# Side-chain swaps in an antibody Fv directed at a helix-turn-helix regulator

The target is a helix-turn-helix transcriptional regulator from Erysipelotrichaceae.

Target sequence: MTQQKGGYMKVDVDKLNEEIQKKEWSINELAKHSGVDKSTISRLLNGRSCSVATAQSLVSALGISSKKAGSIFFGN

Starting Fv, numbered sequentially along each chain: VH: QVQLVQSGAEVKKPGASVKVSCKAFGYTFTDYYMHWVRQAPGQGLEWVGWIDPEEDLARYAQKFQGRVTMTRDTSISTAYMELSRLRSDDTAVYYCARGHKIGSTDGGEYWGQGTMVTVSS VL: DIQMTQSPSSVSASVGDRVTIACQASQSVFRFLNWYQQRPGKAPQLLIYKATNLQSGVPSRFSGSGSGTDFTLTINSLQPEDFATYYCQQYLSIPYTFGGGTKLEIK

Folding the sequences together gives this model.
Amino acid sequence: MTQQKGGYMKVDVDKLNEEIQKKEWSINELAKHSGVDKSTISRLLNGRSCSVATAQSLVSALGISSKKAGSIFFGN
Amino acid sequence: QVQLVQSGAEVKKPGASVKVSCKAFGYTFTDYYMHWVRQAPGQGLEWVGWIDPEEDLARYAQKFQGRVTMTRDTSISTAYMELSRLRSDDTAVYYCARGHKIGSTDGGEYWGQGTMVTVSS
Amino acid sequence: DIQMTQSPSSVSASVGDRVTIACQASQSVFRFLNWYQQRPGKAPQLLIYKATNLQSGVPSRFSGSGSGTDFTLTINSLQPEDFATYYCQQYLSIPYTFGGGTKLEIK
């Protein structure tokens, strides 16, 4: 059974940033609370896809509901 | 189709409060943030804050923190901005604006007509 | 707060000219940048979002470029109705600051 660790998700970066601003967090604070590297967050904000593991860490740190998470992070 | 209609002009004395309303038409009110932006006469644009009308959650520019309150009434699709302890330098046109949503056919940005608030002694 | 610096503060140009307006952020805003047009006595109108994307209904003579800290609005073949003030705005972090504006006067 092939398990692709992390998979890849597309990101609506405008919606993601809205959630970050609800927390009133800087990118540094998001990195600290999520455990996601600042460089990874920067690449994501520049429009790159992210791993499922990264998405889960950001959703957990930001306190995003499952439904809203699906609108921010989605698969093809 | 989408329209934001603001309350009329206000004249206030220093120390008073003002509450500006913004009634939304032509879209699902709770699907979009509402922003408030002001413009002093002859000056540039200044962002005051936004409200998420679904969650009833607002965020403000730090310079207004403690003096501004943004609220909404979803039953009449109306957003409000209240500014207290008014000063003469709060004299401005206050706009509400629905934030744009990328990828939506009705996701454009729309602005109210503006509400002039004049603060004079 | 992220400072947004626009240049020039004003420009005079003729119909048919190409005009370029610059906006510089005090720190990277990635592509979270809007451009607005404000005609005298009117509310602002969104022209460009996410630095480079033309808003629906905006004439194709408008274009945006840049990312990070340096951004440009270009108006090709200036028309009489383009007489207005133009603002950039970053929307990466609260407060969502605007540039000081560029007043475009048609000769």
């Amino acid at each position: 059974m092939t398990q692709q660790k992390g998979g890849y998700m597309k990101v609506d970066v405008d919606k993601l940033n809205e959630e970050i601003q609800k927390k009133e967090w800087s990118i540094n604070e998001l990195a600290k609370h999520s455990g996601v590297d600042k460089s990874t967050i920067s690449r994501l904000l520049n429009g790159r896809s992210c791993s499922v593991a990264t998405a889960q860490s950001l959703v957990s740190a930001l306190g995003i509901s499952s439904k809203k998470a699906g609108s921010i992070f989605f698969g093809n | 189709q989408v329209q934001l209609v603001q309350s009329g002009a206000e004249v206030k004395k220093p120390g008073a409060s003002v509450k500006v309303s913004c009634k939304a038409f032509g879209y699902t009110f709770t699907d979009y943030y509402m922003h408030w932006v002001r413009q002093a006469p002859g000056q540039g644009l200044e962002w005051v804050g936004w409200i998420d009308p679904e969650e009833d959650l607002a965020r403000y520019a730090q310079k207004f923190q403690g003096r501004v309150t943004m609220t909404r009434d979803t039953s009449i699709s109306t957003a409000y901005m209240e500014l207290s302890r008014l000063r003469s330098d709060d004299t401005a046109v206050y706009y509400c604006a629905r934030g744009h949503k990328i990828g939506s056919t009705d996701g454009g940005e729309y602005w109210g007509q503006g509400t002039m608030v004049t603060v004079s002694s | 707060d992220i400072q947004m610096t626009q240049s020039p503060s004003s420009v005079s140009a003729s119909v048919g000219d190409r005009v370029t307006i610059a906006c510089q952020a005090s720190q990277s805003v990635f592509r979270f940048l809007n451009w607005y047009q404000q005609r005298p006595g009117k509310a602002p109108q969104l022209l460009i979002y996410k630095a480079t994307n033309l808003q629906s209904g905006v004439p194709s003579r408008f274009s945006g470029s840049g990312s990070g800290t340096d951004f440009t609005l270009t108006i090709n073949s200036l028309q009489p109705e383009d007489f207005a003030t133009y603002y950039c705005q970053q929307y990466l972090s609260i407060p969502y600051t605007f540039g000081g504006g560029t007043k475009l006067e048609i000769k």

All structures and binding outcomes described here are computed predictions, not measurements.

## 1. Heavy-chain W50N and E55K, light-chain Y91N

In the starting design, heavy-chain W50 lies against target Q21 and K22, and heavy-chain E55 forms salt bridges with target K22 and K68. Light-chain Y91 contacts target D14 and hydrogen-bonds through its backbone to target N17. The variant is predicted to bind far worse, leaving the starting design as the current lead. No reliable pose emerges. Lost aromatic surface and a positive charge beside the target lysines are both plausible causes.

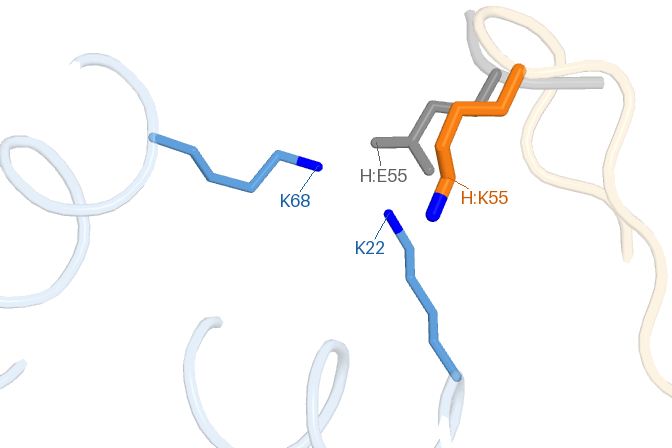
Heavy-chain E55K near target K22 and K68, overlaid on the earlier design's pose, with the old side chain gray, the new one orange and target residues blue. Each close-up shows one of several predicted models, with close polar atoms joined by dashes; the description keeps to bonds found in a majority of the models.

## 2. Light-chain L92N

Light-chain L92, in CDR-L3, makes backbone hydrogen bonds to target N17 and Q21. With asparagine here, predicted binding is reduced, and the swap is dropped. The variant cannot be placed with confidence. Asparagine has the same backbone groups, so those bonds alone do not explain the loss; leucine may help shape the loop that presents them.

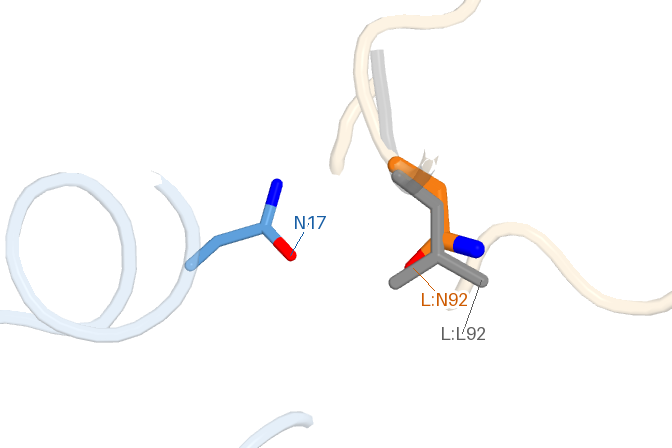
Light-chain L92N with target N17.

## 3. Heavy-chain L57Y and R59E, light-chain L92N

Heavy-chain L57 rests against target K22. Nearby in CDR-H2, R59 hydrogen-bonds to that lysine's backbone and forms a salt bridge with target E24, while light-chain L92 bonds to target N17 and Q21. The combination is predicted to be strongly deleterious and is discarded. Its binding geometry is uncertain. Glutamate at heavy-chain 59 would probably repel target E24, adding to the cost already seen for light-chain L92N.

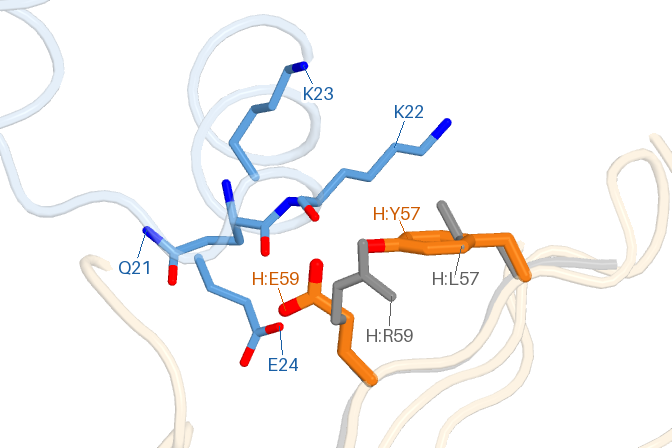
Heavy-chain R59E and L57Y, overlaid on the earlier pose, with target Q21, K22, K23 and E24.

## 4. Heavy-chain R59I and H100R, light-chain F30M

Heavy-chain R59 pairs with target E24, whereas heavy-chain H100 only grazes target D14. Light-chain F30 covers a patch formed by target I27, S42, L45 and N46. This variant is predicted to bind worse, and the current lead stands. New contacts cannot be assigned reliably. Isoleucine cannot form a salt bridge and methionine lacks a flat ring, so either may contribute, as may the new arginine.

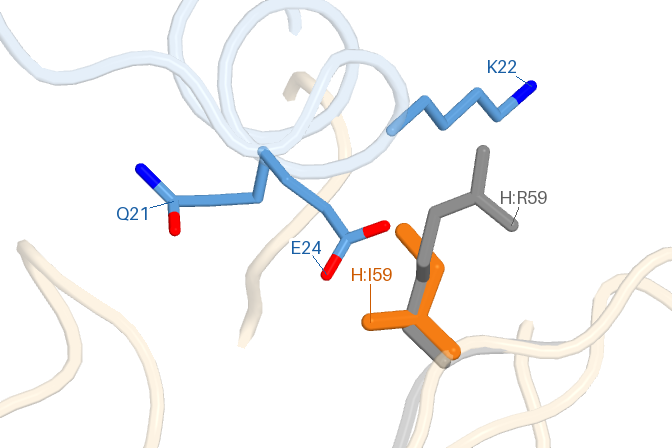
Heavy-chain R59I, superposed on the earlier pose, beside target Q21, K22 and E24.

## 5. Light-chain R31L, F32T and Y91H

Light-chain R31 makes marginal contact with target N46. Its neighbor F32 sits against target V13, D14, N17 and L45, and light-chain Y91 meets target D14 and N17. Predicted binding is sharply reduced, so none of the swaps is kept. The complex has no dependable pose. Small, polar threonine probably covers target V13 and L45 poorly, although its effect is not isolated.

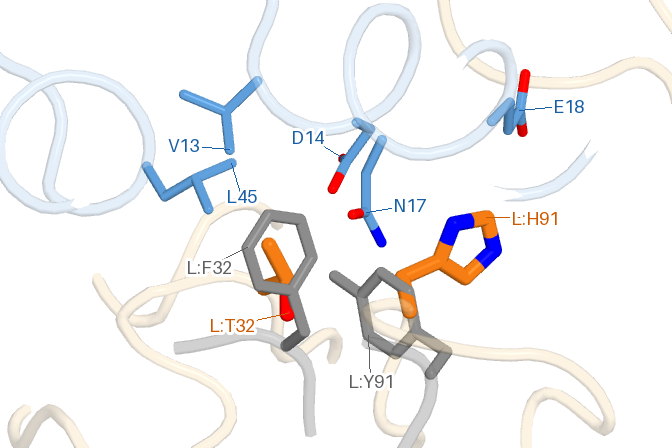
Light-chain F32T and Y91H with target V13, D14, N17, E18 and L45.

## 6. Light-chain R31K

Lysine replaces light-chain R31, the CDR-L1 residue that brushes target N46, preserving the positive charge. The swap is predicted to be beneficial, and the variant becomes the current lead. Light-chain K31 has no persistent target contact, and heavy-chain I102 loses its packing against target D14. These changes do not explain the gain.

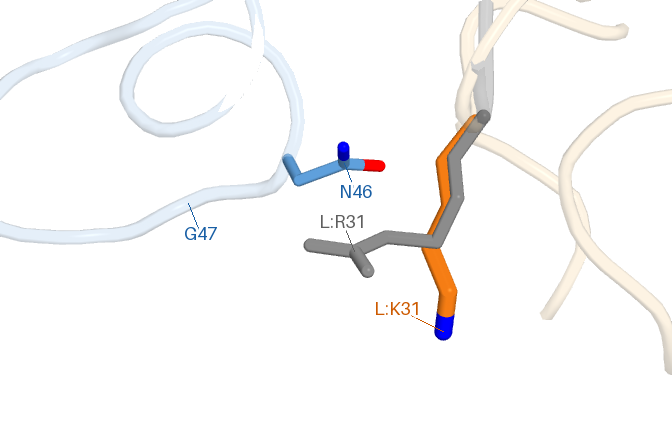
Light-chain R31K beside target N46 and G47.

## 7. Heavy-chain Y33W and W50L, light-chain F32L

In the current lead, heavy-chain Y33 lies against target E18 and K22 and hydrogen-bonds to the latter. Heavy-chain W50 also flanks target K22, and light-chain F32 covers target V13, N17 and L45. Together the swaps are predicted to be highly deleterious and are rejected. No trustworthy pose results. All the replacements are hydrophobic, which suggests that shape matters at one or more of these sites.

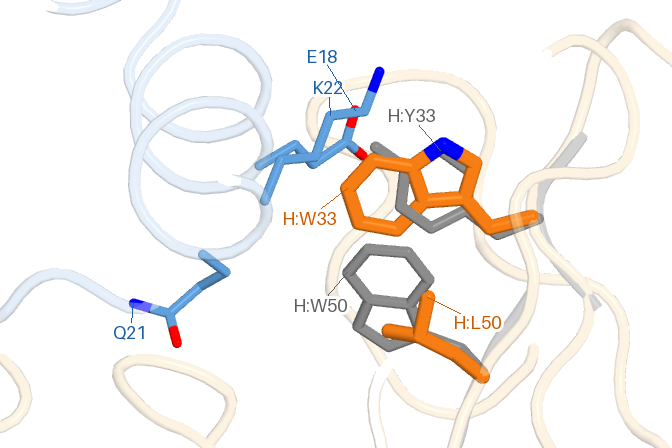
Heavy-chain Y33W and W50L, overlaid on the earlier pose, with target E18, Q21 and K22.

## 8. Light-chain L92V

Valine shortens light-chain L92, whose backbone bonds to target N17 and Q21, while keeping it nonpolar. The variant is predicted to bind much worse and is not retained. Its contacts are unresolved. Taken with the asparagine result, this implies that hydrophobicity is not enough, and that the loop may depend on the length and branching of leucine.

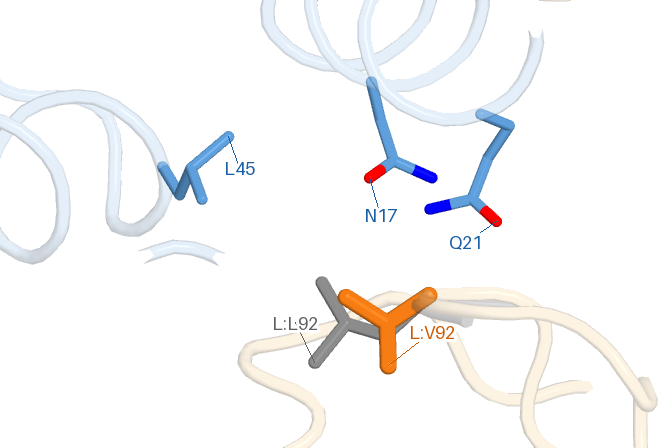
Light-chain L92V with target N17, Q21 and L45.

## 9. Heavy-chain W50S

Serine replaces heavy-chain W50, whose indole ring lies alongside target K22. Predicted binding is greatly reduced, and tryptophan stays. Although the variant has no reliable pose, this single swap shows the weight of the position. A broad ring can shelter the aliphatic stem of a lysine, and serine is probably too small to do so.

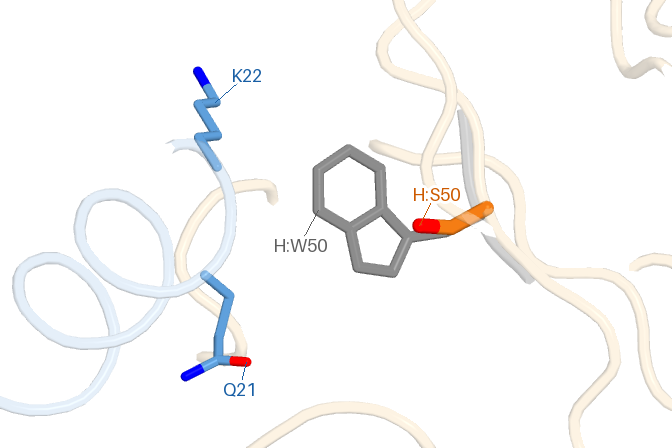
Heavy-chain W50S, superposed on the earlier pose, near target Q21 and K22.

## 10. Heavy-chain D52K, light-chain Y91E and L92Q

Heavy-chain D52 forms a salt bridge with target K22. Light-chain Y91 touches and hydrogen-bonds to target D14, its backbone bonds to target N17, and the light-chain L92 backbone bonds to target N17 and Q21. The set is predicted to be severely deleterious and is dropped. No clear binding mode remains. Like charges would face both target K22 and D14, and the sensitive leucine is lost, so several causes are possible.

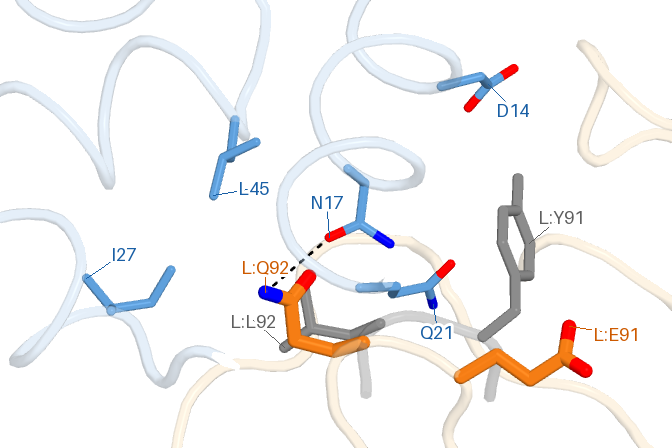
Light-chain L92Q and Y91E with target D14, N17, Q21, I27 and L45.

## 11. Light-chain F30V

The ring of light-chain F30 spans target I27, S42, L45 and N46. With valine in its place, the modelled interface deteriorates, and the current lead is kept. Light-chain V30 reaches only target N46. The shorter side chain probably costs binding by leaving the nonpolar target residues I27 and L45 less covered.

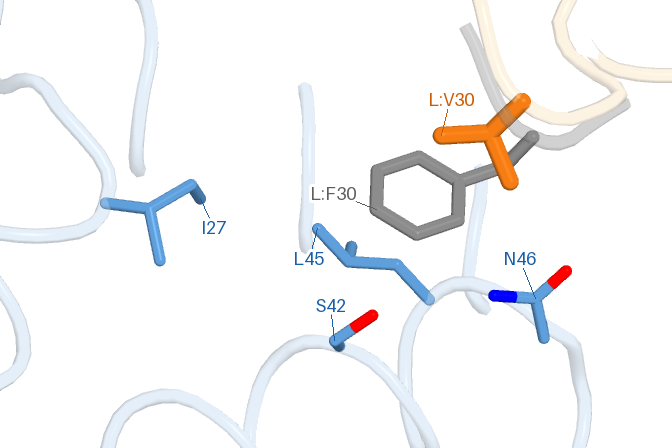
Light-chain F30V with target I27, S42, L45 and N46.

## 12. Heavy-chain R59N

Heavy-chain R59 links the backbone of target K22 with the carboxylate of target E24. The asparagine variant is predicted to bind far worse and is set aside. Its placement is uncertain. Asparagine can donate hydrogen bonds but is short and neutral, so reach and positive charge appear to matter, consistent with the variants carrying glutamate or isoleucine here.

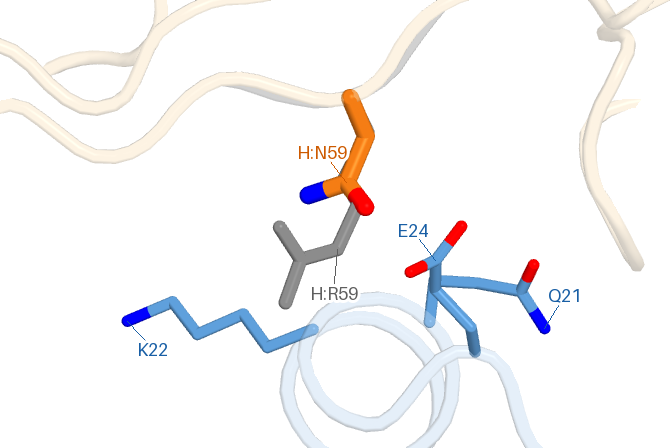
Heavy-chain R59N, overlaid on the earlier pose, with target Q21, K22 and E24.

## 13. Heavy-chain W50Y and L57E, light-chain F30V

Heavy-chain W50 and L57 both press against target K22, and light-chain F30 covers the patch around target L45. Predicted binding is strongly reduced, and no swap is carried forward. The Fv cannot be positioned reliably. The loss exceeds that from light-chain F30V alone, suggesting that the smaller ring, the added acid or both disturb the packing around target K22.

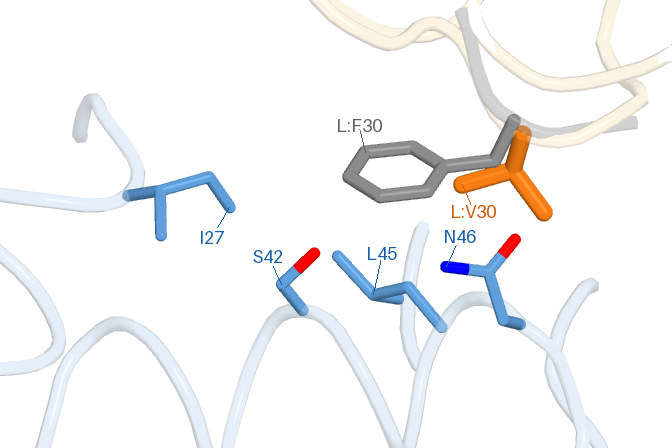
Light-chain F30V in this variant, beside target I27, S42, L45 and N46.

## 14. Heavy-chain E55A and I102H, light-chain L92Y

Heavy-chain E55 pairs with target K22 and K68, heavy-chain I102 scarcely reaches target D14, and light-chain L92 bonds through its backbone to target N17 and Q21. The variant is predicted to bind much worse than the current lead, which stands. Its contacts cannot be established. Alanine cannot keep the salt bridges, but replacing the leucine might account for the loss by itself.

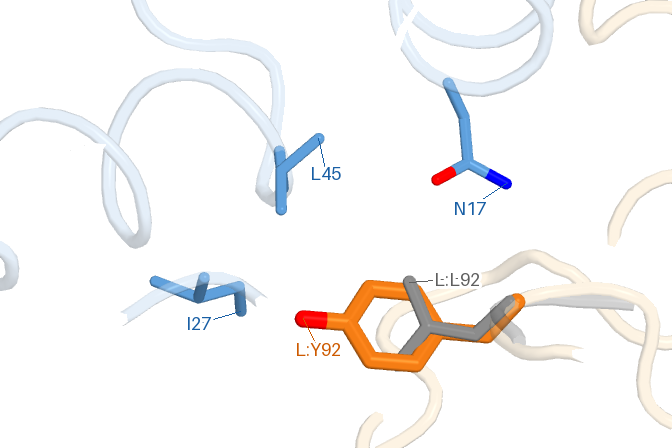
Light-chain L92Y, superposed on the earlier pose, with target N17, I27 and L45.

## 15. Heavy-chain I102G, light-chain F30Y and I94L

Heavy-chain I102, in CDR-H3, only skims target D14. Light-chain F30 lies over target I27, S42, L45 and N46, and the light-chain I94 backbone hydrogen-bonds to target Q21. The modelled interface improves greatly, and this variant becomes the current lead.

Heavy-chain G102 now makes a backbone hydrogen bond to target E18. Light-chain Y30 hydrogen-bonds to target S42, with its packing narrowed to target S42 and L45. Light-chain L94 rests against target Q21 in place of the former backbone bond. Elsewhere, heavy-chain Y33 gains a hydrogen bond to target E18, and light-chain K50 gains a salt bridge with target D14. Light-chain Y91 loses its hydrogen bond to target D14 but adds a backbone bond to target Q21.

Glycine may let CDR-H3 settle closer to the target helix, while tyrosine keeps a ring and offers a hydroxyl to a serine. No single swap can be credited, since none is tested alone.

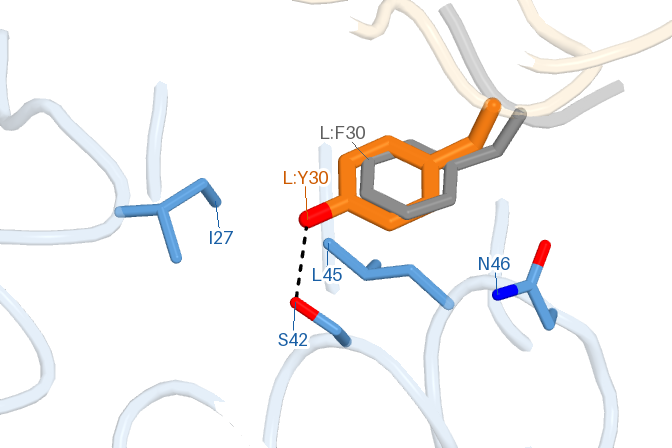
Light-chain F30Y with target I27, S42, L45 and N46.

## 16. Light-chain L92M

Light-chain L92 retains its backbone bonds to target N17 and Q21 in the current lead. Methionine, similar in size but unbranched, is predicted to be strongly deleterious and is not adopted. No convincing pose is obtained. As with asparagine and valine, the likeliest inference is that the particular shape of leucine supports this part of the interface.

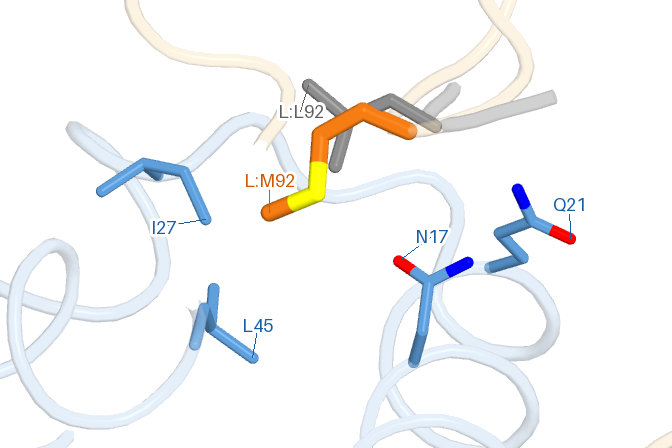
Light-chain L92M with target N17, Q21, I27 and L45.

## 17. Heavy-chain L57Y, light-chain Y30H and F32I

Heavy-chain L57 borders target K22, light-chain Y30 engages target S42 and L45, and light-chain F32 covers target V13, N17 and L45. Predicted binding is far lower, and the current lead is retained. The new contacts are uncertain. Altering both CDR-L1 rings may loosen the fit around target L45, while tyrosine may crowd target K22; these effects cannot be separated.

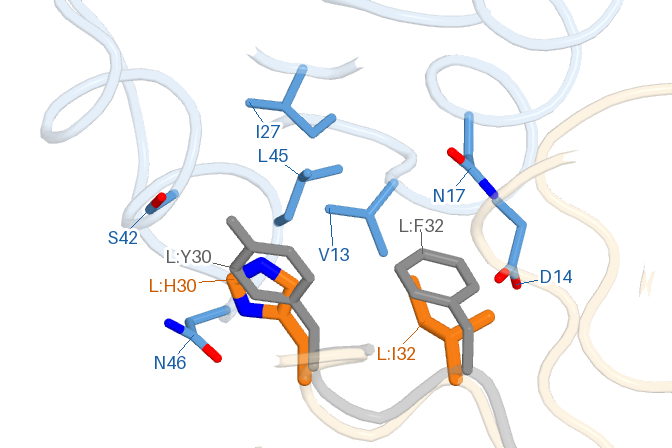
Light-chain F32I and Y30H, overlaid on the earlier pose, with target V13, D14, N17, I27, S42, L45 and N46.

## Final design and what the predictions favor

The best design is variant 15, which carries light-chain R31K from variant 6 together with heavy-chain I102G and light-chain F30Y and I94L. It is predicted to bind far better than the start, and its interface is modelled with confidence.

Final Fv: VH: QVQLVQSGAEVKKPGASVKVSCKAFGYTFTDYYMHWVRQAPGQGLEWVGWIDPEEDLARYAQKFQGRVTMTRDTSISTAYMELSRLRSDDTAVYYCARGHKGGSTDGGEYWGQGTMVTVSS VL: DIQMTQSPSSVSASVGDRVTIACQASQSVYKFLNWYQQRPGKAPQLLIYKATNLQSGVPSRFSGSGSGTDFTLTINSLQPEDFATYYCQQYLSLPYTFGGGTKLEIK

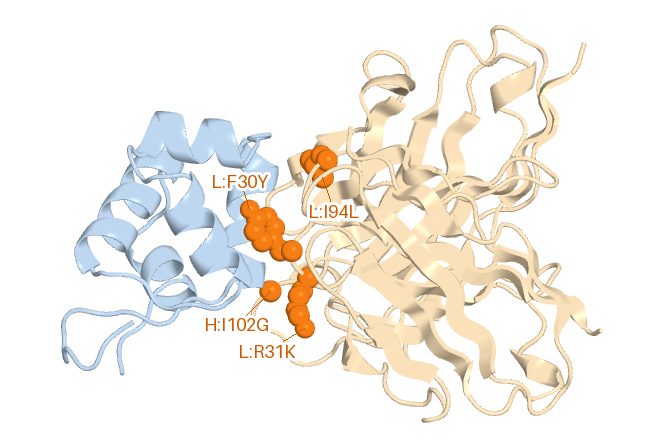
The whole final complex, with the target pale blue, the binder pale orange and side chains that differ from the start as orange spheres.

The predictions favor enclosing target K22 with aromatic and aliphatic groups (heavy-chain Y33, W50 and L57) and acids (heavy-chain D52 and E55), while long, cationic heavy-chain R59 reaches target E24. Single swaps support heavy-chain W50 and R59 directly; evidence for the others comes from contacts and combined swaps.

Around target L45, they favor rings at light-chain 30 and 32. Target N17 and Q21 are held by the backbone of light-chain Y91 and L92, with leucine preferred at 92 over every alternative tried, and light-chain L94 and Y96 also meet target Q21. In the best design, heavy-chain G102 and G103 offer backbone bonds to target E18 and D12, respectively, and light-chain K50 pairs with target D14.

The predictions disfavor shrinking the interface aromatics, placing like charges opposite target D14, K22 or E24, and treating a residue as freely replaceable because it bonds only through its backbone.